The target is a nitroreductase family deazaflavin-dependent oxidoreductase from Actinomycetes.

Target sequence: MPVDATVRAAVEITRAATTAQRTVDITTTGRRTGLARRIEIFFYRVRGEIYLCSGTVPSPSWYVNLLAHPEFTFHLKHGVRADLRATATPVTDEAQRREVLTEIVADLNQPSNPGHLVQPISVADWLNCRLVRITFVD

Starting binder sequence: GALAIPQLNLRFYNDKGKPKLKALLSFIKDGKVKSVVFETKNPKDEEKAIEKAKEKAEKILEKEGLDPFLQTDVSDD

Modelled complex:
Amino acid sequence: MPVDATVRAAVEITRAATTAQRTVDITTTGRRTGLARRIEIFFYRVRGEIYLCSGTVPSPSWYVNLLAHPEFTFHLKHGVRADLRATATPVTDEAQRREVLTEIVADLNQPSNPGHLVQPISVADWLNCRLVRITFVD
Amino acid sequence: GALAIPQLNLRFYNDKGKPKLKALLSFIKDGKVKSVVFETKNPKDEEKAIEKAKEKAEKILEKEGLDPFLQTDVSDD
């Protein structure tokens, strides 16, 4: 966990977080190229753990890159700016995946609509997503 | 399944020796998945090319009445 209290608070989002507060960049190492690849993505917090999720995208390059090289940089950029070293662990256990994805879908389906959805989504829509848990490295 | 959050997929490739960046923006409008394809010709700086593609995608989302938050991904050929 980050030592700086302001940075830690920005990572430890709640269900009250705005869309901007959920939006970060990550920089992964390209599996084929070895090149740094910086992309924009949402992150999610479920029961104190941090996750990235592909939603309905079946095999995003950021996921393939993390499988090959799990160390990456997590970039806070809205309100708080920080570059955090992190590692990714795929979530493969079916029961753990369903529990986490149920909470992610509930978070996005809130009346405040933090995911800017045009209609609610279901857990069934996301059961096959790529899901990784993030651990910050001090 | 349904596309919940707008997605910008970027692919660097060579077209007969000419480098290009192809962008595919996907989002839901009126209950349907809508896709917009555009290209950046001769990208000299990959980071700048990605930034320009993202800016264009955000403008497209704004014209569609959507907030300009999206998830991106970059692939290589």
């Amino acid at each position: 966990m980050p030592v700086d209290a302001t940075v830690r608070a920005a990572v430890e989002i709640t269900r009250a977080a705005t869309t901007a507060q959920r939006t970060v960049d990550i920089t992964t190492t390209g599996r084929r190229t070895g090149l740094a690849r910086r992309i924009e993505i949402f992150f999610y917090r479920v029961r104190g753990e941090i996750y990235l999720c592909s939603g309905t995208v079946p095999s995003p390059s950021w996921y393939v890159n993390l499988l090959a090289h799990p160390e990456f940089t997590f970039h806070l950029k809205h309100g708080v700016r920080a570059d955090l070293r992190a590692t990714a662990t795929p979530v493969t256990d079916e029961a753990q995946r369903r529990e986490v994805l149920t909470e992610i879908v509930a978070d996005l389906n809130q009346p405040s609509n933090p995911g800017h959805l045009v209609q609610p989504i279901s857990v069934a829509d996301w059961l096959n997503c790529r899901l990784v848990r993030i651990t910050f490295v001090d | 399944g349904a596309l919940a959050i707008p997605q910008l997929n970027l692919r660097f490739y060579n077209d007969k020796g000419k480098p290009k960046l192809k962008a595919l923006l996907s989002f839901i409008k009126d209950g349907k998945v809508k896709s917009v394809v555009f290209e950046t010709k001769n990208p000299k700086d990959e980071e700048k090319a990605i930034e320009k593609a993202k800016e264009k995608a955000e403008k497209i989302l704004e014209k569609e009445g959507l907030d300009p938050f999206l998830q991106t991904d970059v692939s290589d050929d």

All structures and binding effects described here were computed, not measured.

The first mutant changed the binder's alanine 4 to methionine, and its predicted affinity stayed about level with that of the starting design, which remained the current lead. Both side chains rested against the target's Ile121 from a loop, so the longer one found no new partner. A hydrogen bond from binder Asp67 to target His116 disappeared at no evident cost.

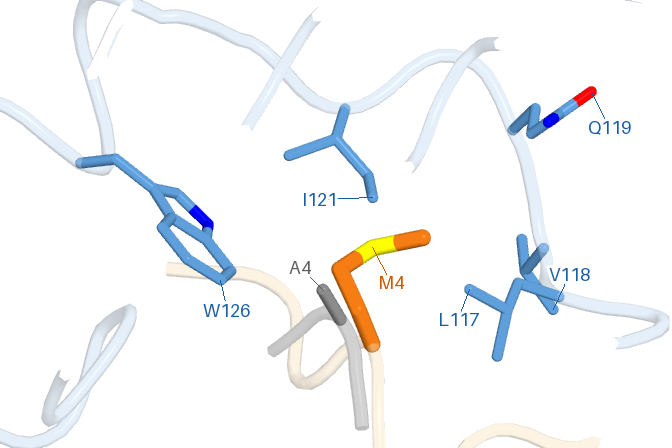
Alanine 4 to methionine near target Val118, Ile121 and Trp126, with the old side chain gray, the new one orange and target residues blue. Only one of the repeated predictions is pictured each time, with dashes for its possible hydrogen bonds; a bond that most other predictions lack is treated as absent in the text.

Introduced together, leucine 70 to glutamate, glutamine 71 to methionine and threonine 72 to phenylalanine severely impaired predicted binding. In the current lead, Gln71 lay against target Ile41, and Thr72 paired backbone to backbone with target Glu40, as neighboring β-strands do. The mutant had no reliable docked position, and the blame could not be divided among its mutations.

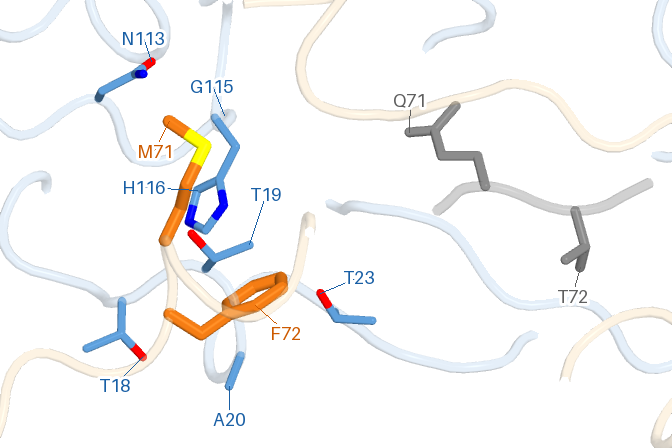
Threonine 72 to phenylalanine and glutamine 71 to methionine, overlaid on the earlier pose near target Thr19, Thr23 and His116.

For leucine 70 to glutamine alone, the computed effect was strongly unfavorable, and the complex could not be modelled with confidence. This loop leucine only grazed target Glu40, so its contacts did not explain the loss. Its hydrophobic side chain may instead have supported the binder's own structure.

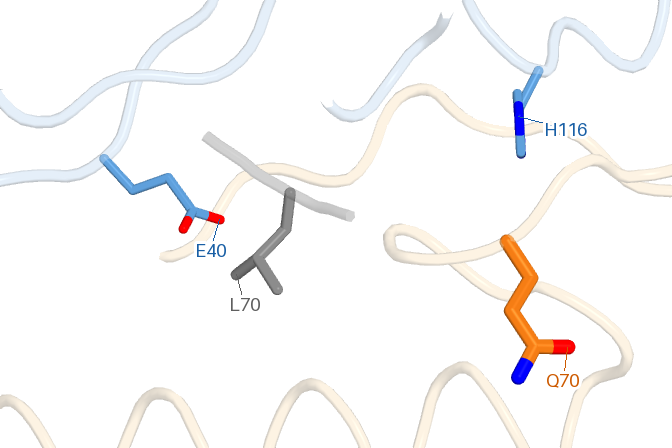
Leucine 70 to glutamine, overlaid on the earlier pose beside target Glu40 and His116.

In the modelled complex, a mutant combining glycine 1 to alanine, aspartate 73 to arginine and valine 74 to alanine bound less favorably than the current lead. Asp73 had hydrogen-bonded to the backbone of target Ser61 and Trp62, while Val74 had leaned on target Arg37 and Ile39. The binder now docked differently, and neither replacement in this strand kept a lasting contact. Ala1 merely brushed target His116.

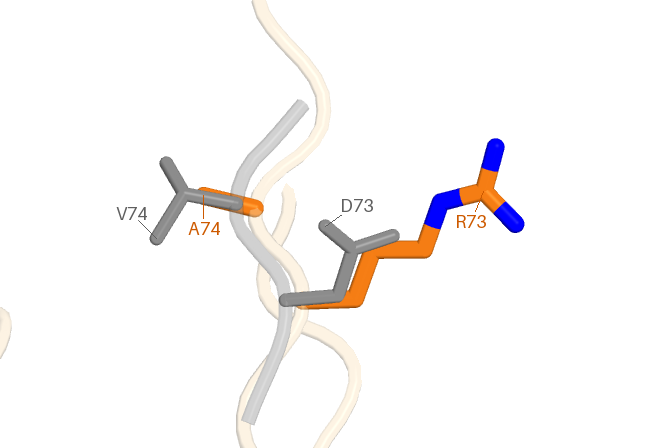
Aspartate 73 to arginine and valine 74 to alanine, with the old binder overlaid on the new pose and no target residue close enough to draw.

With only aspartate 73 changed to phenylalanine, predicted affinity sank far below the current lead's, and no dependable pose emerged. Target Ser61 and Trp62 begin a helix, where exposed backbone NH groups suit a small, negatively charged hydrogen-bond acceptor. A bulky, nonpolar ring presumably could not fill that role.

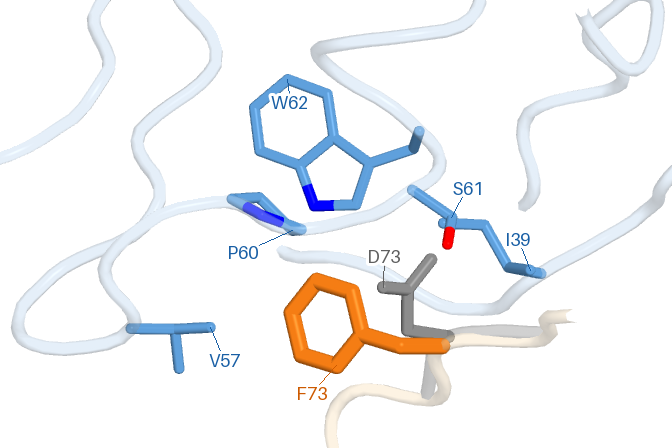
Aspartate 73 to phenylalanine, overlaid on the earlier pose near target Pro60, Ser61 and Trp62.

Changing leucine 70 to alanine greatly weakened predicted binding and left the binder's placement uncertain. Alanine adds no polarity and is too small to crowd target Glu40. That suggested the loss of leucine's hydrophobic bulk was itself the trouble.

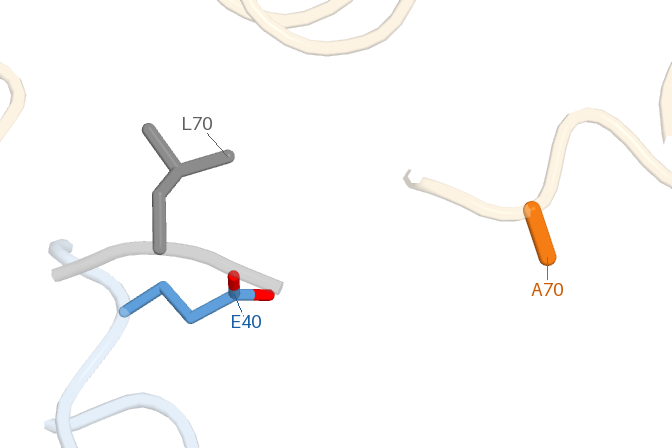
Leucine 70 to alanine, overlaid on the earlier pose beside target Glu40.

The combination of phenylalanine 12 to asparagine, threonine 72 to alanine and aspartate 73 to asparagine was computed to be highly unfavorable. It removed a ring that had lain against target Arg37, a strand-favoring residue paired with target Glu40, and the charge beside target Ser61 and Trp62. Any of these could have contributed, and the mutant offered no trustworthy pose to inspect.

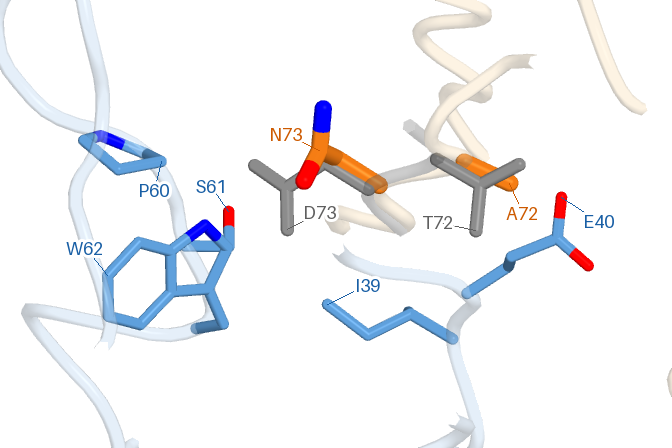
Aspartate 73 to asparagine and threonine 72 to alanine, overlaid on the earlier pose near target Glu40, Ser61 and Trp62.

Modelled with the target, the leucine 70 to lysine mutant bound far less favorably than the current lead. Lysine might have paired with target Glu40, yet no convincing complex formed. Polar, small and charged replacements had all fared alike, again pointing to a need for a large hydrophobic residue.

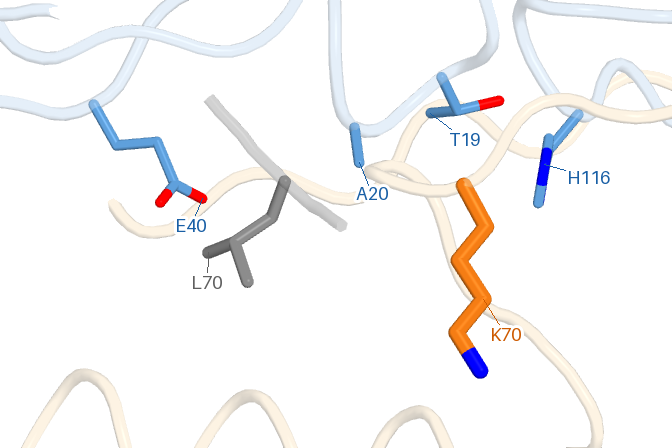
Leucine 70 to lysine, overlaid on the earlier pose near target Thr19, Glu40 and His116.

The predicted affinity of the valine 74 to isoleucine mutant rose above the current lead's, and it became the new lead. Isoleucine lay against the same target residues, Arg37 and Ile39. It kept the β-branching that suits a strand, and its extra carbon probably fitted more snugly against Ile39 and the nonpolar stem of Arg37.

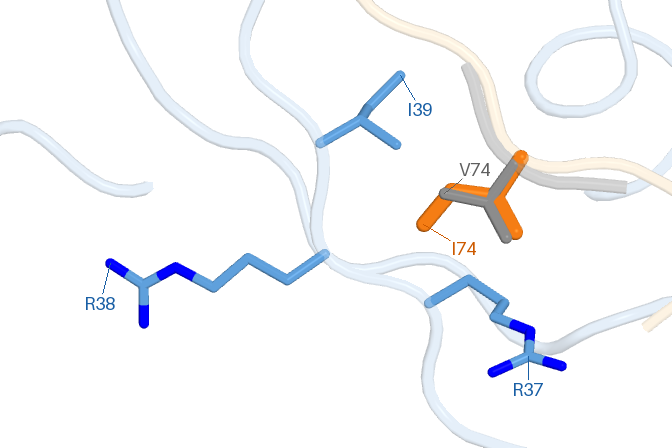
Valine 74 to isoleucine beside target Arg37, Arg38 and Ile39.

Introduced into that binder, serine 75 to alanine improved predicted binding and was carried forward along with Ile74. Serine had only skimmed target Ser61, and alanine made similarly faint contact with Ser61 and Arg37. Next door, however, binder Asp76 gained a hydrogen bond to the backbone of target Arg32, so the benefit may have come from a better-seated terminal loop.

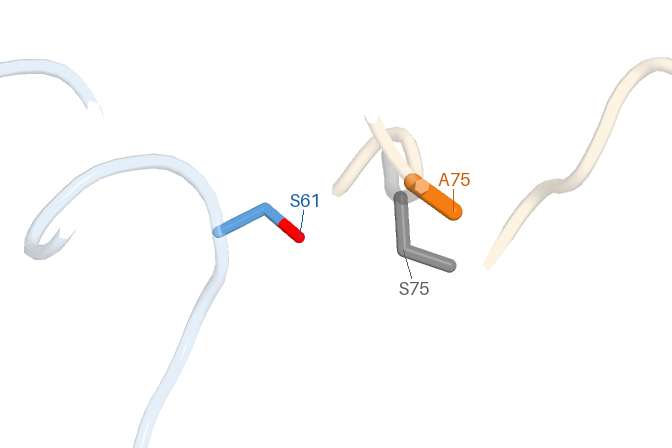
Serine 75 to alanine beside target Ser61.

For alanine 4 to glutamine, isoleucine 5 to proline and aspartate 73 to asparagine together, the predicted effect was sharply unfavorable. Gln4 hardly reached target Ile121, although Pro5 still met target Phe42. Asn73 hydrogen-bonded to target Trp62 but lacked aspartate's bonds to the backbone there. The binder shifted, and its Ile74 left target Ile39. This fitted a need for aspartate at 73 without isolating it.

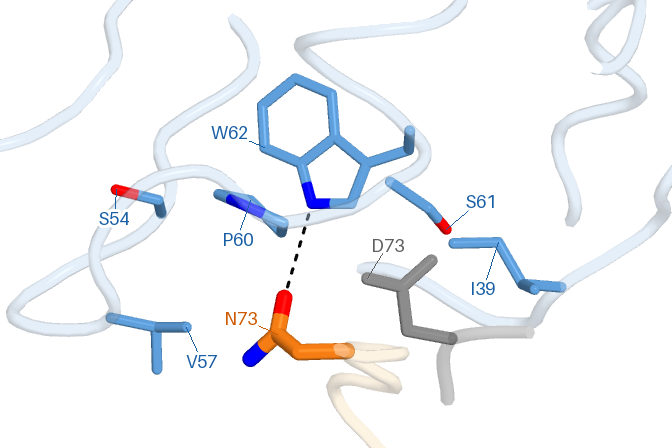
Aspartate 73 to asparagine near target Val57, Pro60, Ser61 and Trp62.

In the computed complex, the glycine 1 to serine mutant bound about as favorably as the current lead, which was retained. Either residue at this end of the chain made only glancing contacts, including one with target Asp125. Binder Gln71 picked up a contact with target Phe42 without apparent benefit.

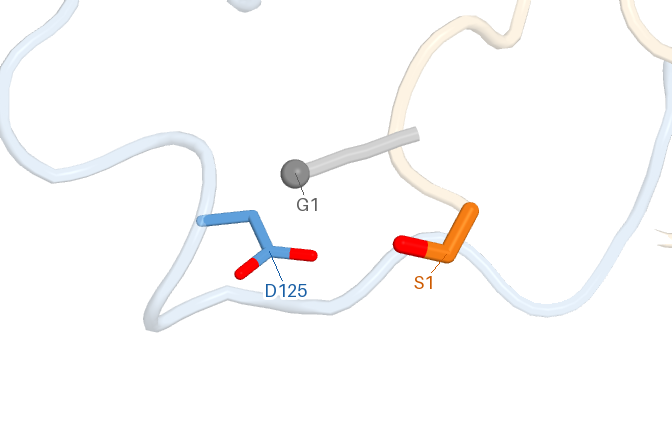
Glycine 1 to serine near target Asp125, with the old binder overlaid on the new pose.

With aspartate 67 changed to proline, expected affinity fell far below the current lead's. Proline still lay against target His116 and reached Val118, but made no hydrogen bond to the histidine. The binder also shifted, pulling its Ala4 off target Ile121 and its Ile5 off target Phe42. New contacts, including backbone pairing of binder Leu70 with target Phe42, evidently did not compensate.

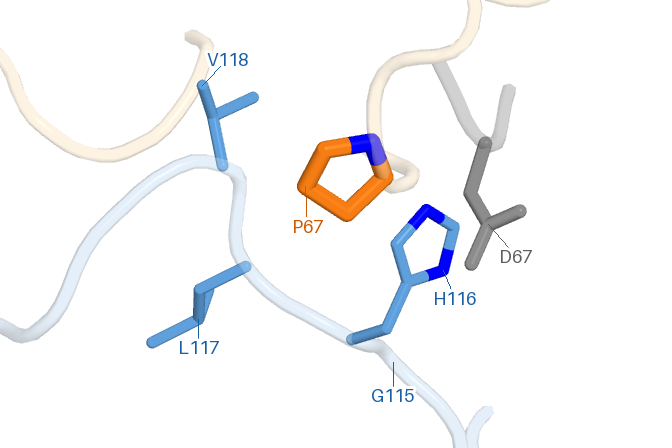
Aspartate 67 to proline near target His116 and Val118, with the old binder overlaid on the new pose.

Changing aspartate 67 to leucine had essentially no effect on predicted binding, and the current lead stood. Leucine rested on target His116 without hydrogen-bonding to it. The bond therefore seemed dispensable, and proline's penalty more likely came from its rigid backbone distorting the binder's loop.

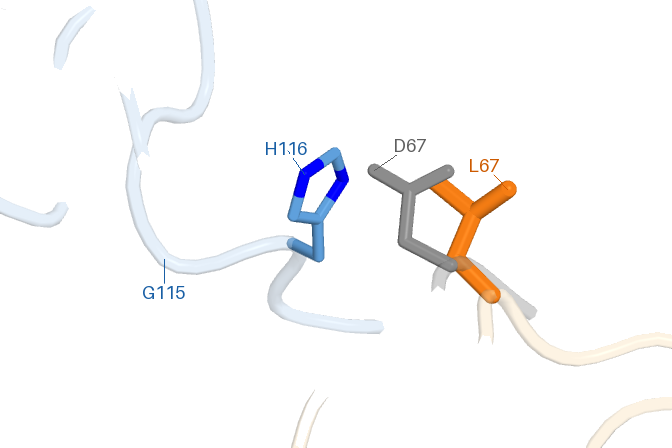
Aspartate 67 to leucine beside target Gly115 and His116.

The computed effect of aspartate 67 to asparagine was roughly neutral, and the mutation was not kept. Asparagine preserved both the packing and the hydrogen bond with target His116 while dropping the charge. This position apparently had little need for a carboxylate.

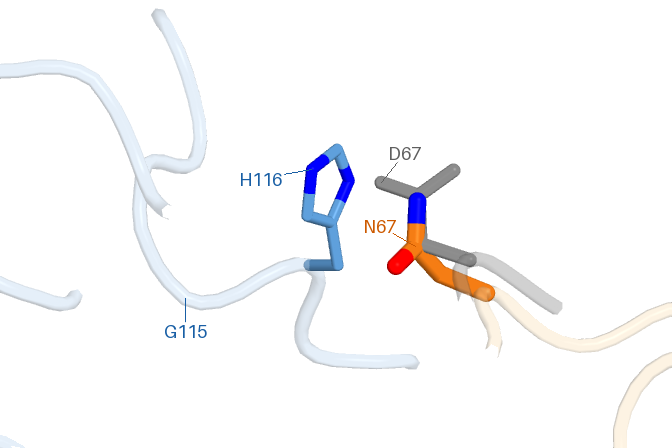
Aspartate 67 to asparagine beside target Gly115 and His116.

When modelled, the mutant carrying isoleucine 5 to tyrosine, phenylalanine 69 to histidine and alanine 75 to tyrosine bound less favorably than the current lead. Tyr5 reached target Leu108 as well as Phe42, and Tyr75 settled against target Pro60 and Ser61. However, the more polar His69 kept target Thr19 but lost Phe42, and binder Asp76 lost its hold on target Gly30 and Arg31. Those losses may have outweighed the added packing, though no mutation could be singled out.

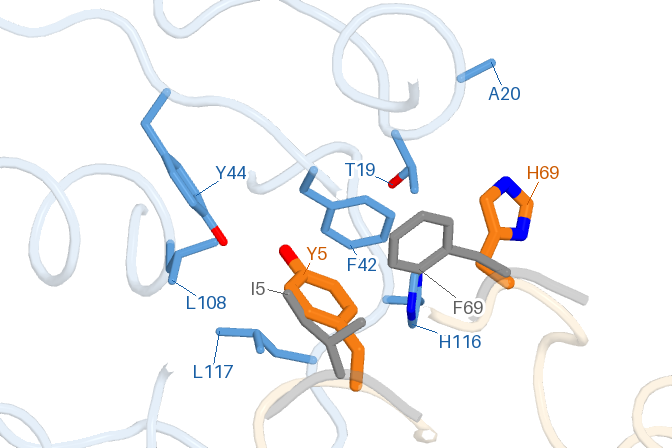
Isoleucine 5 to tyrosine and phenylalanine 69 to histidine near target Thr19, Phe42 and Leu108.

The predicted affinity of the aspartate 76 to glycine mutant dropped below the current lead's. Aspartate had nestled against target Gly30 and Thr33, hydrogen-bonded to the backbone of Arg31, Arg32 and Thr33 and to the Thr33 side chain, and formed a salt bridge with Arg37. Glycine only grazed target Thr33 and Ser61. Losing a carboxylate so well matched to this positively charged loop was the likely cause.

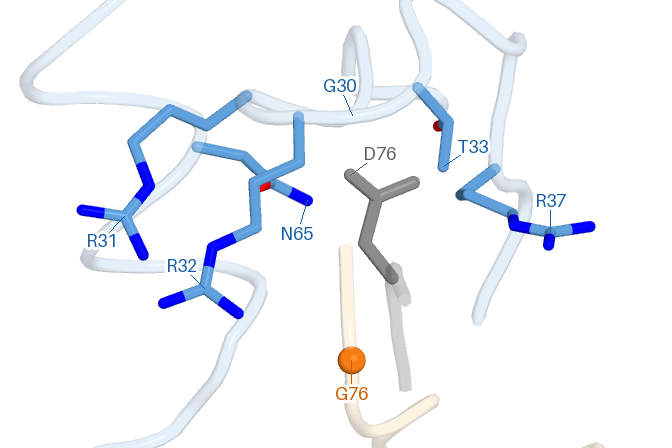
Aspartate 76 to glycine near target Arg31, Arg32, Thr33 and Arg37.

Introduced together, glycine 1 to serine, phenylalanine 69 to isoleucine and leucine 70 to phenylalanine improved predicted binding, and this mutant became the current lead. Ile69 kept the contacts with target Thr19 and Phe42 and added His116. Phe70, like leucine, scarcely met target Glu40, but it preserved hydrophobic bulk. Ser1 just brushed target Thr56 and had been neutral alone, so the gain probably came from position 69, position 70 or both.

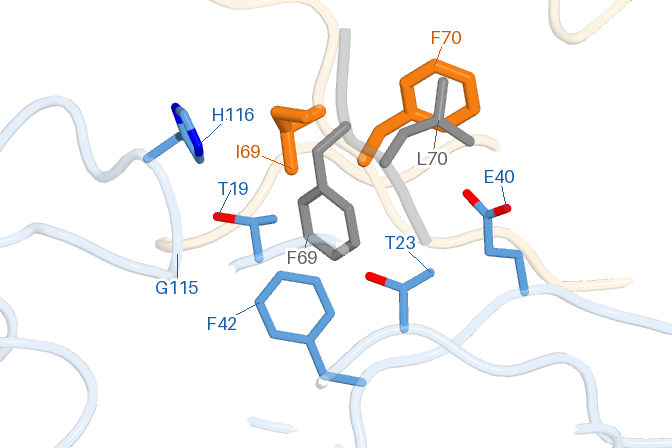
Phenylalanine 69 to isoleucine and leucine 70 to phenylalanine near target Thr19, Glu40, Phe42 and His116.

That mutant was the best design overall, with a confidently modelled interface and far better predicted binding than the starting binder. It differed from the start in Ser1, Ile69, Phe70, Ile74 and Ala75.

Best binder sequence: SALAIPQLNLRFYNDKGKPKLKALLSFIKDGKVKSVVFETKNPKDEEKAIEKAKEKAEKILEKEGLDPIFQTDIADD

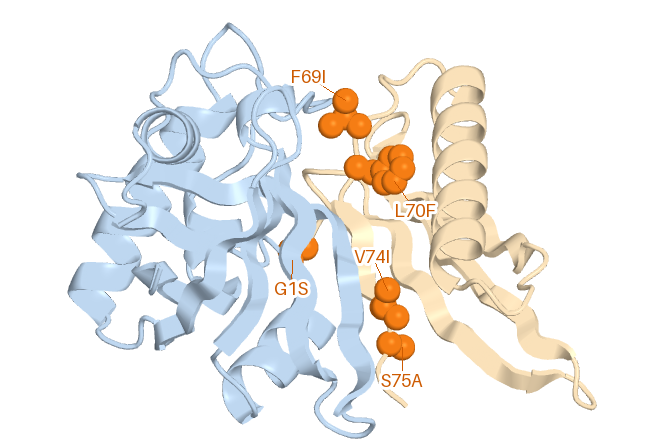
The whole final complex, with the target pale blue, the binder pale orange and the side chains that differ from the start shown as orange spheres.

The predictions favored an interface carried by binder residues 69 to 76. At its center, Gln71 and Thr72 ran along target Glu40 to Phe42, making hydrogen bonds to the backbone. Two aspartates appeared to anchor it: Asp73 at the start of the helix bearing target Ser61 and Trp62, and Asp76 at the target's Arg31 to Thr33 loop and Arg37. The models preferred isoleucine at 74, against target Arg37 and Ile39, and alanine over serine at 75. The best design also had a hydrophobic residue at 69, facing target Thr19, Phe42 and His116, and a large one, phenylalanine, at 70.

Around this segment, binder Ala4 and Ile5 covered target Ile121, Trp126 and Phe42, while binder Lys54 formed a salt bridge with target Glu40. Positions 1, 4 and 67 tolerated some substitution. The predictions argued against replacing either anchoring aspartate, placing proline at 67, or putting a small, polar or charged residue at 70, however little that position touched the target.